Researcher: The target is a Mor transcription activator domain-containing protein from Bacteroidales, possibly just one domain of it. How does our starting nanobody sit on it?

Target sequence: MKVHEILAFNKELLEKLYSAGLNTSDFLHVDLYNEYARLKRDGLKKAYIVSFLSDQYSMSERKVYQVISKMERSV

Starting design: EVQLVESGGGQVETGGSLRLSCQASGSVDSIRFMAWFRQRPGKEREFVATIQTSSGRTTYGSSVKGRFTISRDNAKSTVYLQMNSLKPEDTAVYYCYASMRYGSSWGQGTQVTVSS

Modeller: It covers a largely helical face. Numbering runs sequentially along each chain, without an antibody scheme. The binder's F33, in CDR1, rests against the target's hydrophobic L39, L44, Y48 and F52, while neighbouring R32 pairs with target E35. CDR2 reaches Y48, F52 and D55, CDR3 makes polar contacts with D31, R38 and D42, and framework F37 and W106 add packing. All structures and binding changes here are computed predictions, not measurements.

Researcher: Do F to Y at position 33 and Y to D at position 97 cost us anything in binding?

Modeller: Yes, predicted binding falls sharply, and no reliable pose emerges. The first edit brings a hydroxyl to the hydrophobic patch. The second, in CDR3, replaces a hydrogen-bond partner of target D42 with an acid that could repel it. Either could be responsible.

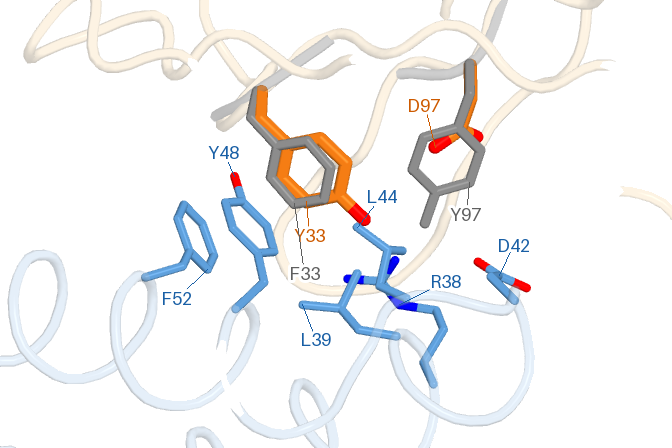
F to Y at 33 and Y to D at 97, overlaid on the earlier pose near target D42, L44, Y48 and F52, with old side chains gray, new ones orange and target residues blue. These views use one predicted model apiece and draw its polar contacts as dashes; the discussion ignores those that don't recur across predictions.

Researcher: With Y to V at position 97 and G to N at position 103, will the variant bind worse?

Modeller: Yes, it is predicted to bind worse. Binder Y97 hydrogen-bonds to target D42 and lies against L44, whereas valine makes no lasting contact. N103 keeps CDR3's backbone hydrogen bond to target R38, so the missing tyrosine is the likelier cause.

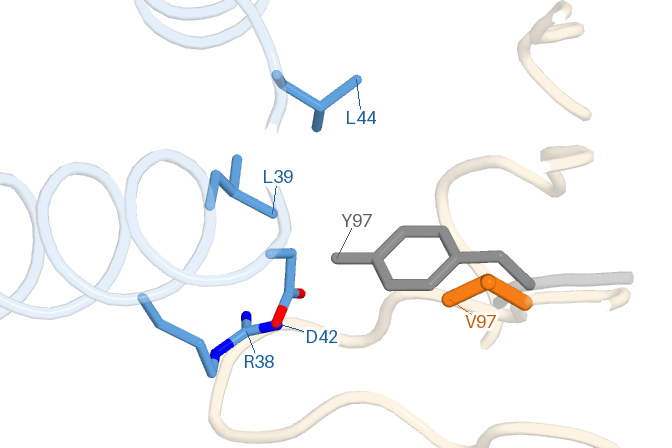
Y to V at 97, with target R38, L39, D42 and L44.

Researcher: Judge R to F at position 57: does binding drop?

Modeller: Yes, it drops steeply in the prediction, leaving no trustworthy pose. In the reference, our best design so far, this CDR2 arginine forms a salt bridge with target D55. Phenylalanine cannot, which may matter in this setting.

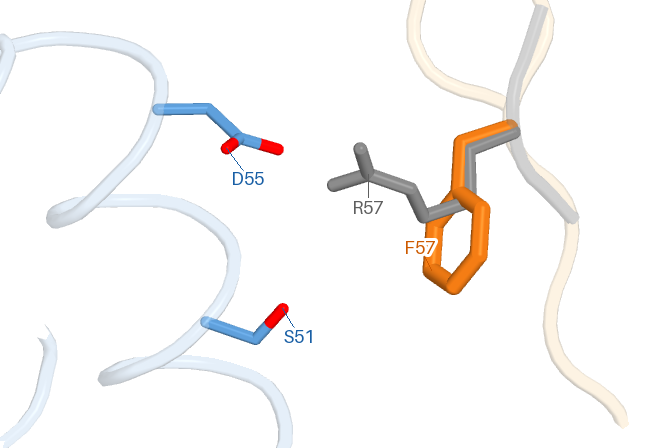
R to F at 57, overlaid on the earlier pose beside target S51 and D55.

Researcher: What do F to W at position 33 and T to I at position 59 do to the strength of the complex?

Modeller: They weaken the modelled complex. In CDR2, I59 reaches target F52 as well as Y48, but W33 and binder T50 both lose Y48, and binder R32 loses its hydrogen bond to Q56. The larger ring may shift the fit, though the edits cannot be separated.

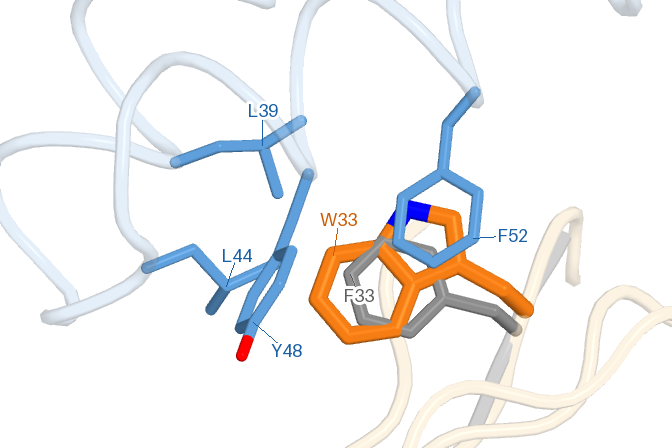
F to W at 33, with target L39, L44, Y48 and F52.

Researcher: Is there a cost to F to Y at position 33 with T to I at position 58?

Modeller: Yes, predicted binding is weaker, and the pose is uncertain. Binder T58, in CDR2, has no regular target contact to lose, so suspicion falls on the hydroxyl at 33, although an indirect effect of isoleucine remains possible.

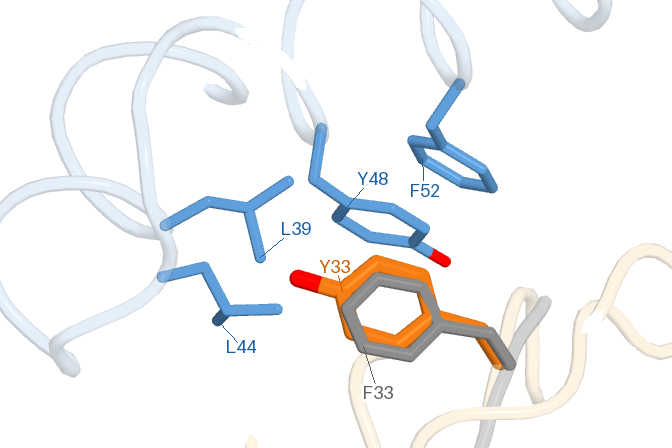
F to Y at 33, overlaid on the earlier pose among target L39, L44, Y48 and F52.

Researcher: Will R to Q at position 32 with G to S at position 103 bind worse?

Modeller: No, about equally in the prediction. Glutamine gives up the salt bridge to target E35 but still touches F52 and hydrogen-bonds to Q56. S103 retains the backbone bond to R38. The salt bridge looks dispensable here, and the reference stays.

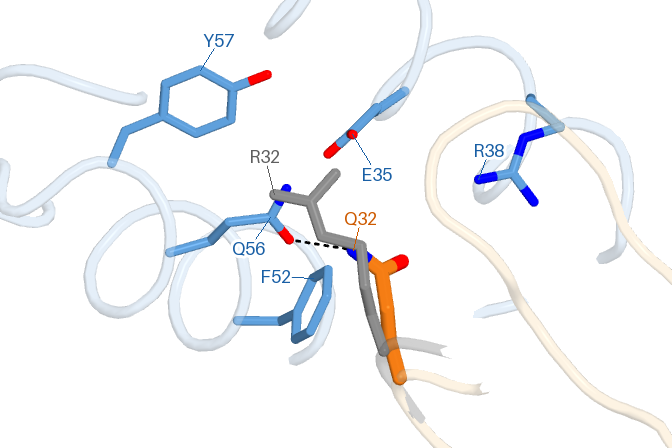
R to Q at 32, with target E35, F52 and Q56.

Researcher: Judge R to Y at position 32 with S to I at position 104: does binding drop?

Modeller: Yes, predicted binding drops a long way, with no dependable pose. A rigid ring replaces the flexible arginine that reaches target E35 and Q56, and isoleucine removes the CDR3 hydroxyl that bonds to D42. Both are plausible causes.

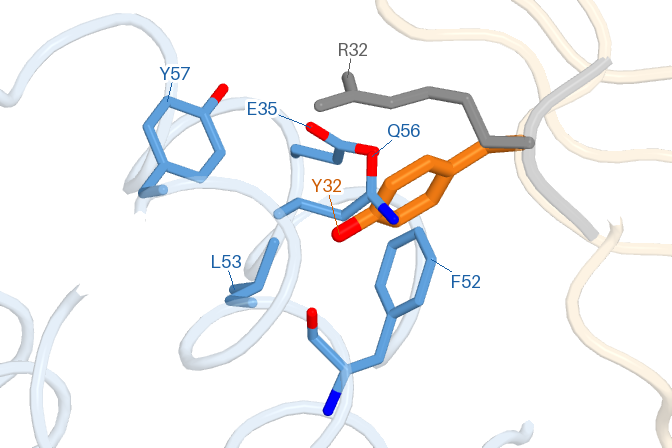
R to Y at 32, overlaid on the earlier pose near target E35, F52 and Q56.

Researcher: What do S to G at position 99 and S to F at position 104 do to the complex?

Modeller: They greatly weaken it in the prediction, and its pose is unresolved. These CDR3 serines hydrogen-bond to target R38 and D42 respectively, and neither new side chain can. Small hydroxyl groups probably suit this charged stretch better.

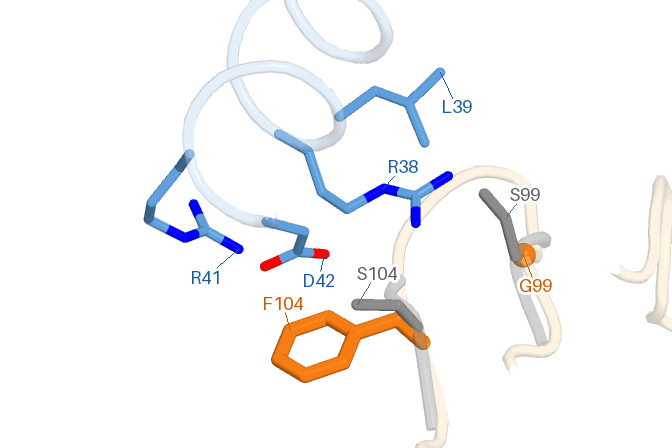
S to F at 104 and S to G at 99, with target R38 and D42.

Researcher: Does T to D at position 59 cost us binding?

Modeller: No, it gains predicted binding and becomes the reference. Threonine lies against target Y48, which aspartate only grazes, while binder R57 picks up a hydrogen bond to S51. CDR2 may settle differently, but these contacts do not fully explain the gain.

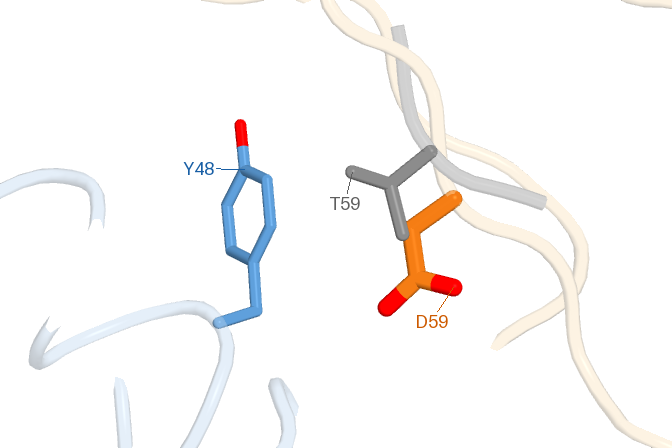
T to D at 59, beside target Y48.

Researcher: Will T to V at position 50 with R to Y at position 101 bind worse?

Modeller: Yes, far worse by prediction. In CDR2, valine still touches target Y48 but cannot make the hydrogen bond T50 has in this reference. In CDR3, tyrosine loses R101's salt bridge to D31 and backbone bond to R38, and binder S104 also lets go of R38. New contacts with target K45 apparently cannot compensate.

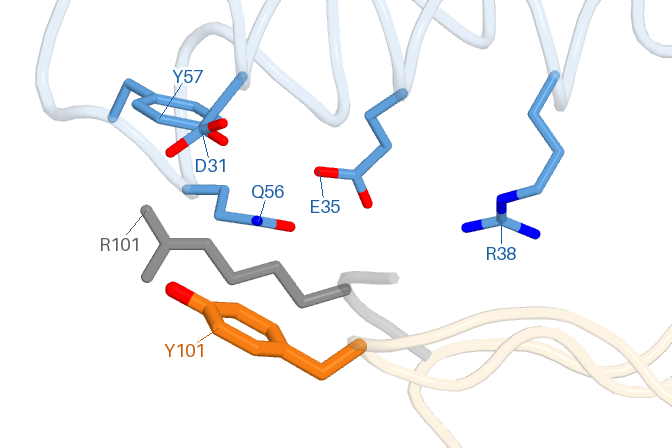
R to Y at 101, with target D31, R38 and Q56.

Researcher: Judge R to K at position 32: does binding drop?

Modeller: Yes, modelled binding drops. Lysine keeps the charge, yet touches only target F52, missing both E35 and Q56. Arginine and glutamine both have flat, hydrogen-bonding ends, so that shape may count for more than charge.

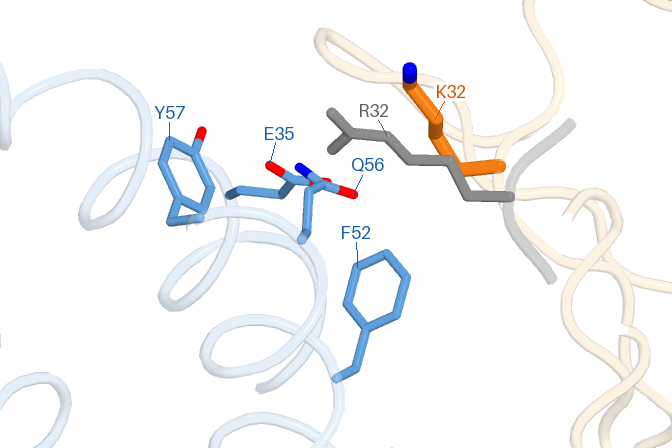
R to K at 32, with target E35, F52 and Q56.

Researcher: What does F to Y at position 33 do by itself?

Modeller: It severely weakens the predicted complex, and no convincing pose remains. This isolates the added hydroxyl. Where phenylalanine fits against target L39, L44, Y48 and F52, tyrosine probably crowds the site or buries a polar group without a partner.

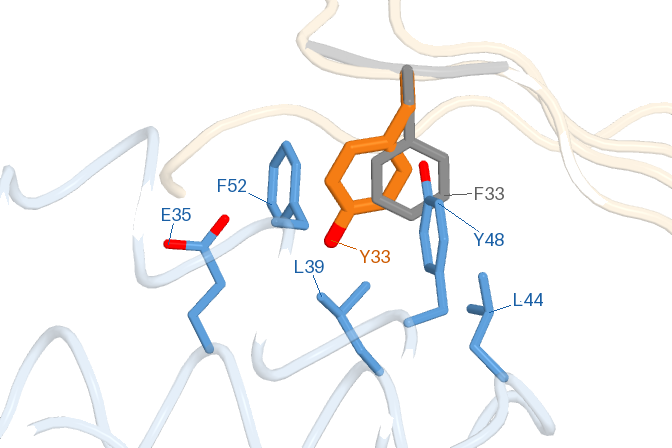
F to Y at 33 alone, overlaid on the earlier pose near target L39, L44, Y48 and F52.

Researcher: Do Q to K at position 52 and G to S at position 103 cost anything?

Modeller: No, predicted binding holds, and the reference stays. In CDR2, K52 keeps the contact with target F52 and adds a salt bridge to D55 and a hydrogen bond to Q56. Binder R32 loses its own bond to Q56, perhaps offsetting that. S103 preserves the backbone bond to R38.

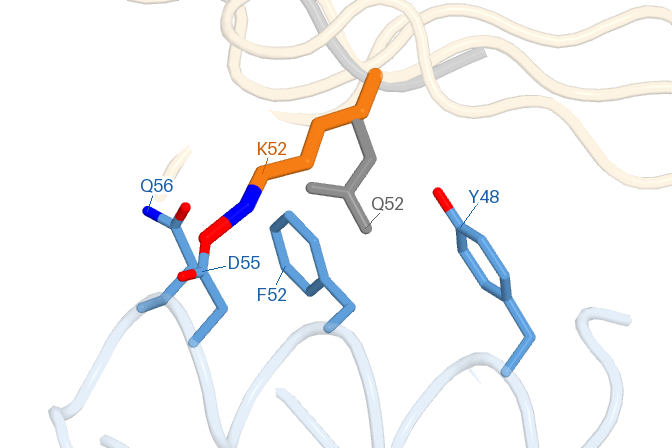
Q to K at 52, with target F52, D55 and Q56.

Researcher: Will R to F at position 57 with G to Q at position 103 bind worse?

Modeller: No, it is predicted to bind better, and both edits enter the reference. F57 trades arginine's hydrogen bond to target S51 for packing against Y48, binder Q52 gains a hydrogen bond to Y48, and Q103 keeps the backbone bond to R38. Phenylalanine fared badly in the starting design, but this time the arginine has no D55 salt bridge to lose. D59, Q103 or both may make the difference.

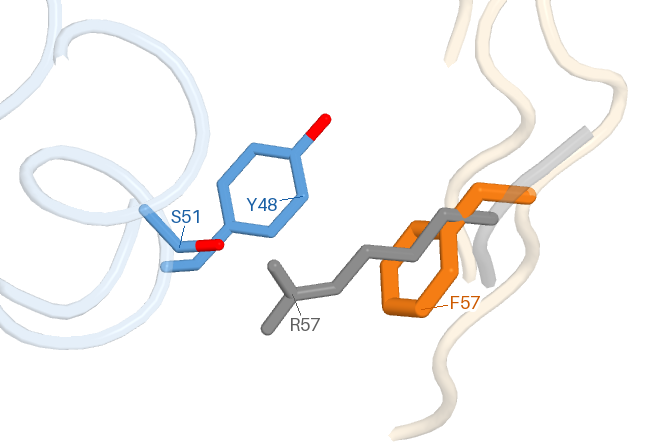
R to F at 57, with target Y48 and S51.

Researcher: Judge Q to T at position 52: does binding drop?

Modeller: No, it holds steady in the prediction. Threonine keeps a hydrogen bond to target Y48 and adds packing against F52, while binder R32 loses packing against Q56. It looks like an even trade, so the reference keeps glutamine.

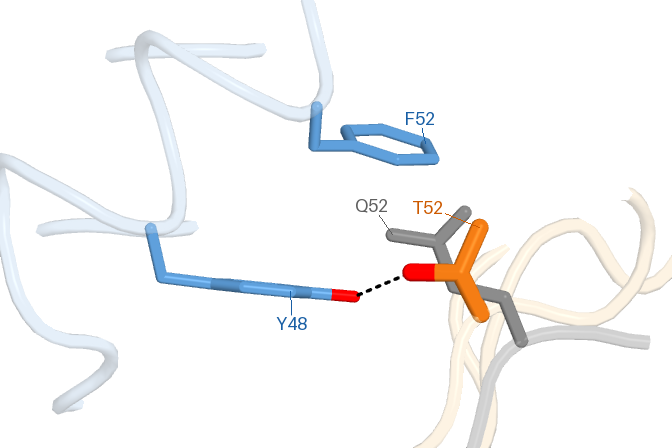
Q to T at 52, with target Y48 and F52.

Researcher: What do F to Y at position 33 and Q to K at position 52 do to the complex?

Modeller: They weaken it greatly in the prediction, with no credible pose. Lysine may disturb binder Q52's hydrogen bond to target Y48, but it is tolerated in an earlier variant. Tyrosine in the hydrophobic patch is damaging even alone, making it the stronger suspect.

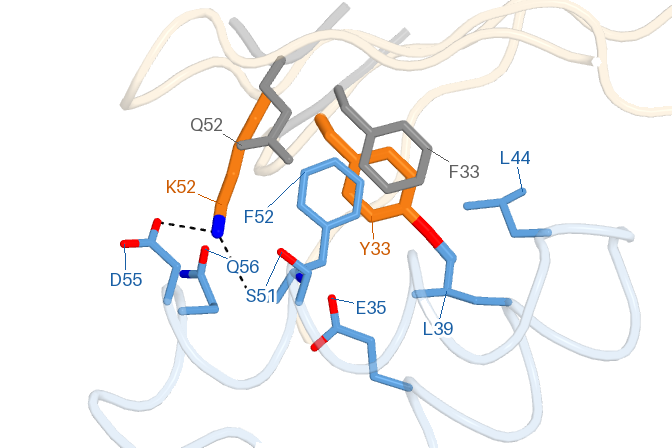
F to Y at 33 and Q to K at 52, overlaid on the earlier pose near target L39, L44, F52 and D55.

Researcher: Do F to I at position 33 and Q to T at position 52 cost us binding?

Modeller: No, predicted binding improves, and this becomes the reference. I33 keeps target L39, L44 and F52 but releases Y48, which now has backbone-mediated hydrogen bonds with binder T52 and F57. Binder T50 gains L44, although Y97 loses it and R32 loses Q56. Threonine alone changes little, so the gain probably comes from isoleucine or the pairing, perhaps because a smaller side chain lets CDR2 settle closer.

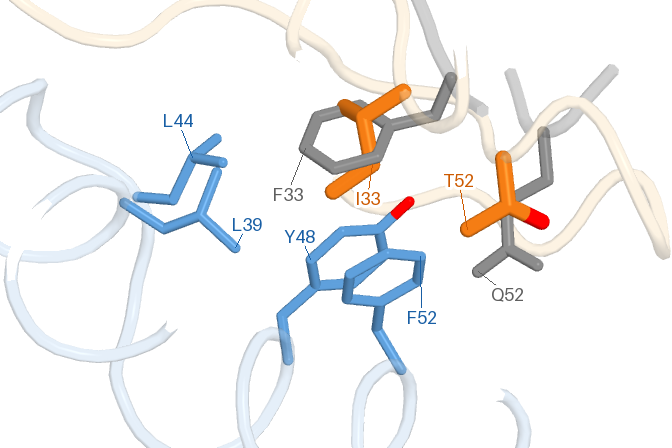
F to I at 33 and Q to T at 52, with target L39, L44, Y48 and F52.

Researcher: Which design is best overall?

Modeller: That one, carrying I33, T52, F57, D59 and Q103. It is predicted to bind far better than the start, with a confidently modelled interface in which D59 forms a salt bridge with target K45.

Final design: EVQLVESGGGQVETGGSLRLSCQASGSVDSIRIMAWFRQRPGKEREFVATITTSSGFTDYGSSVKGRFTISRDNAKSTVYLQMNSLKPEDTAVYYCYASMRYQSSWGQGTQVTVSS

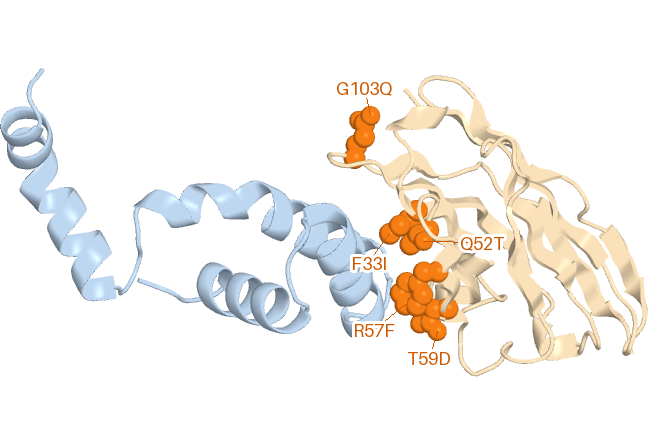
The whole final complex, with the target pale blue, the binder pale orange and side chains that differ from the start as orange spheres.

Researcher: So what does this target want from a binder?

Modeller: The predictions favor a hydrophobic centre with polar contacts around it. Binder position 33 suits a nonpolar side chain against target L39, L44 and F52: phenylalanine serves, and isoleucine paired with T52 does better. Around target K45, Y48 and S51, they favor D59 and T50, with F57 supported only alongside D59 and Q103.

In CDR3, they favor keeping R101 for target D31, and the hydroxyls of Y97, S99 and S104 for R38 and D42, though that evidence comes from paired edits. Position 103 bonds through its backbone and appears permissive. Position 32 suits arginine and seems to accept glutamine.

The predictions argue against tyrosine at 33 and lysine at 32 and, less certainly, against tryptophan at 33 or bulky hydrophobic replacements for CDR3's polar contacts.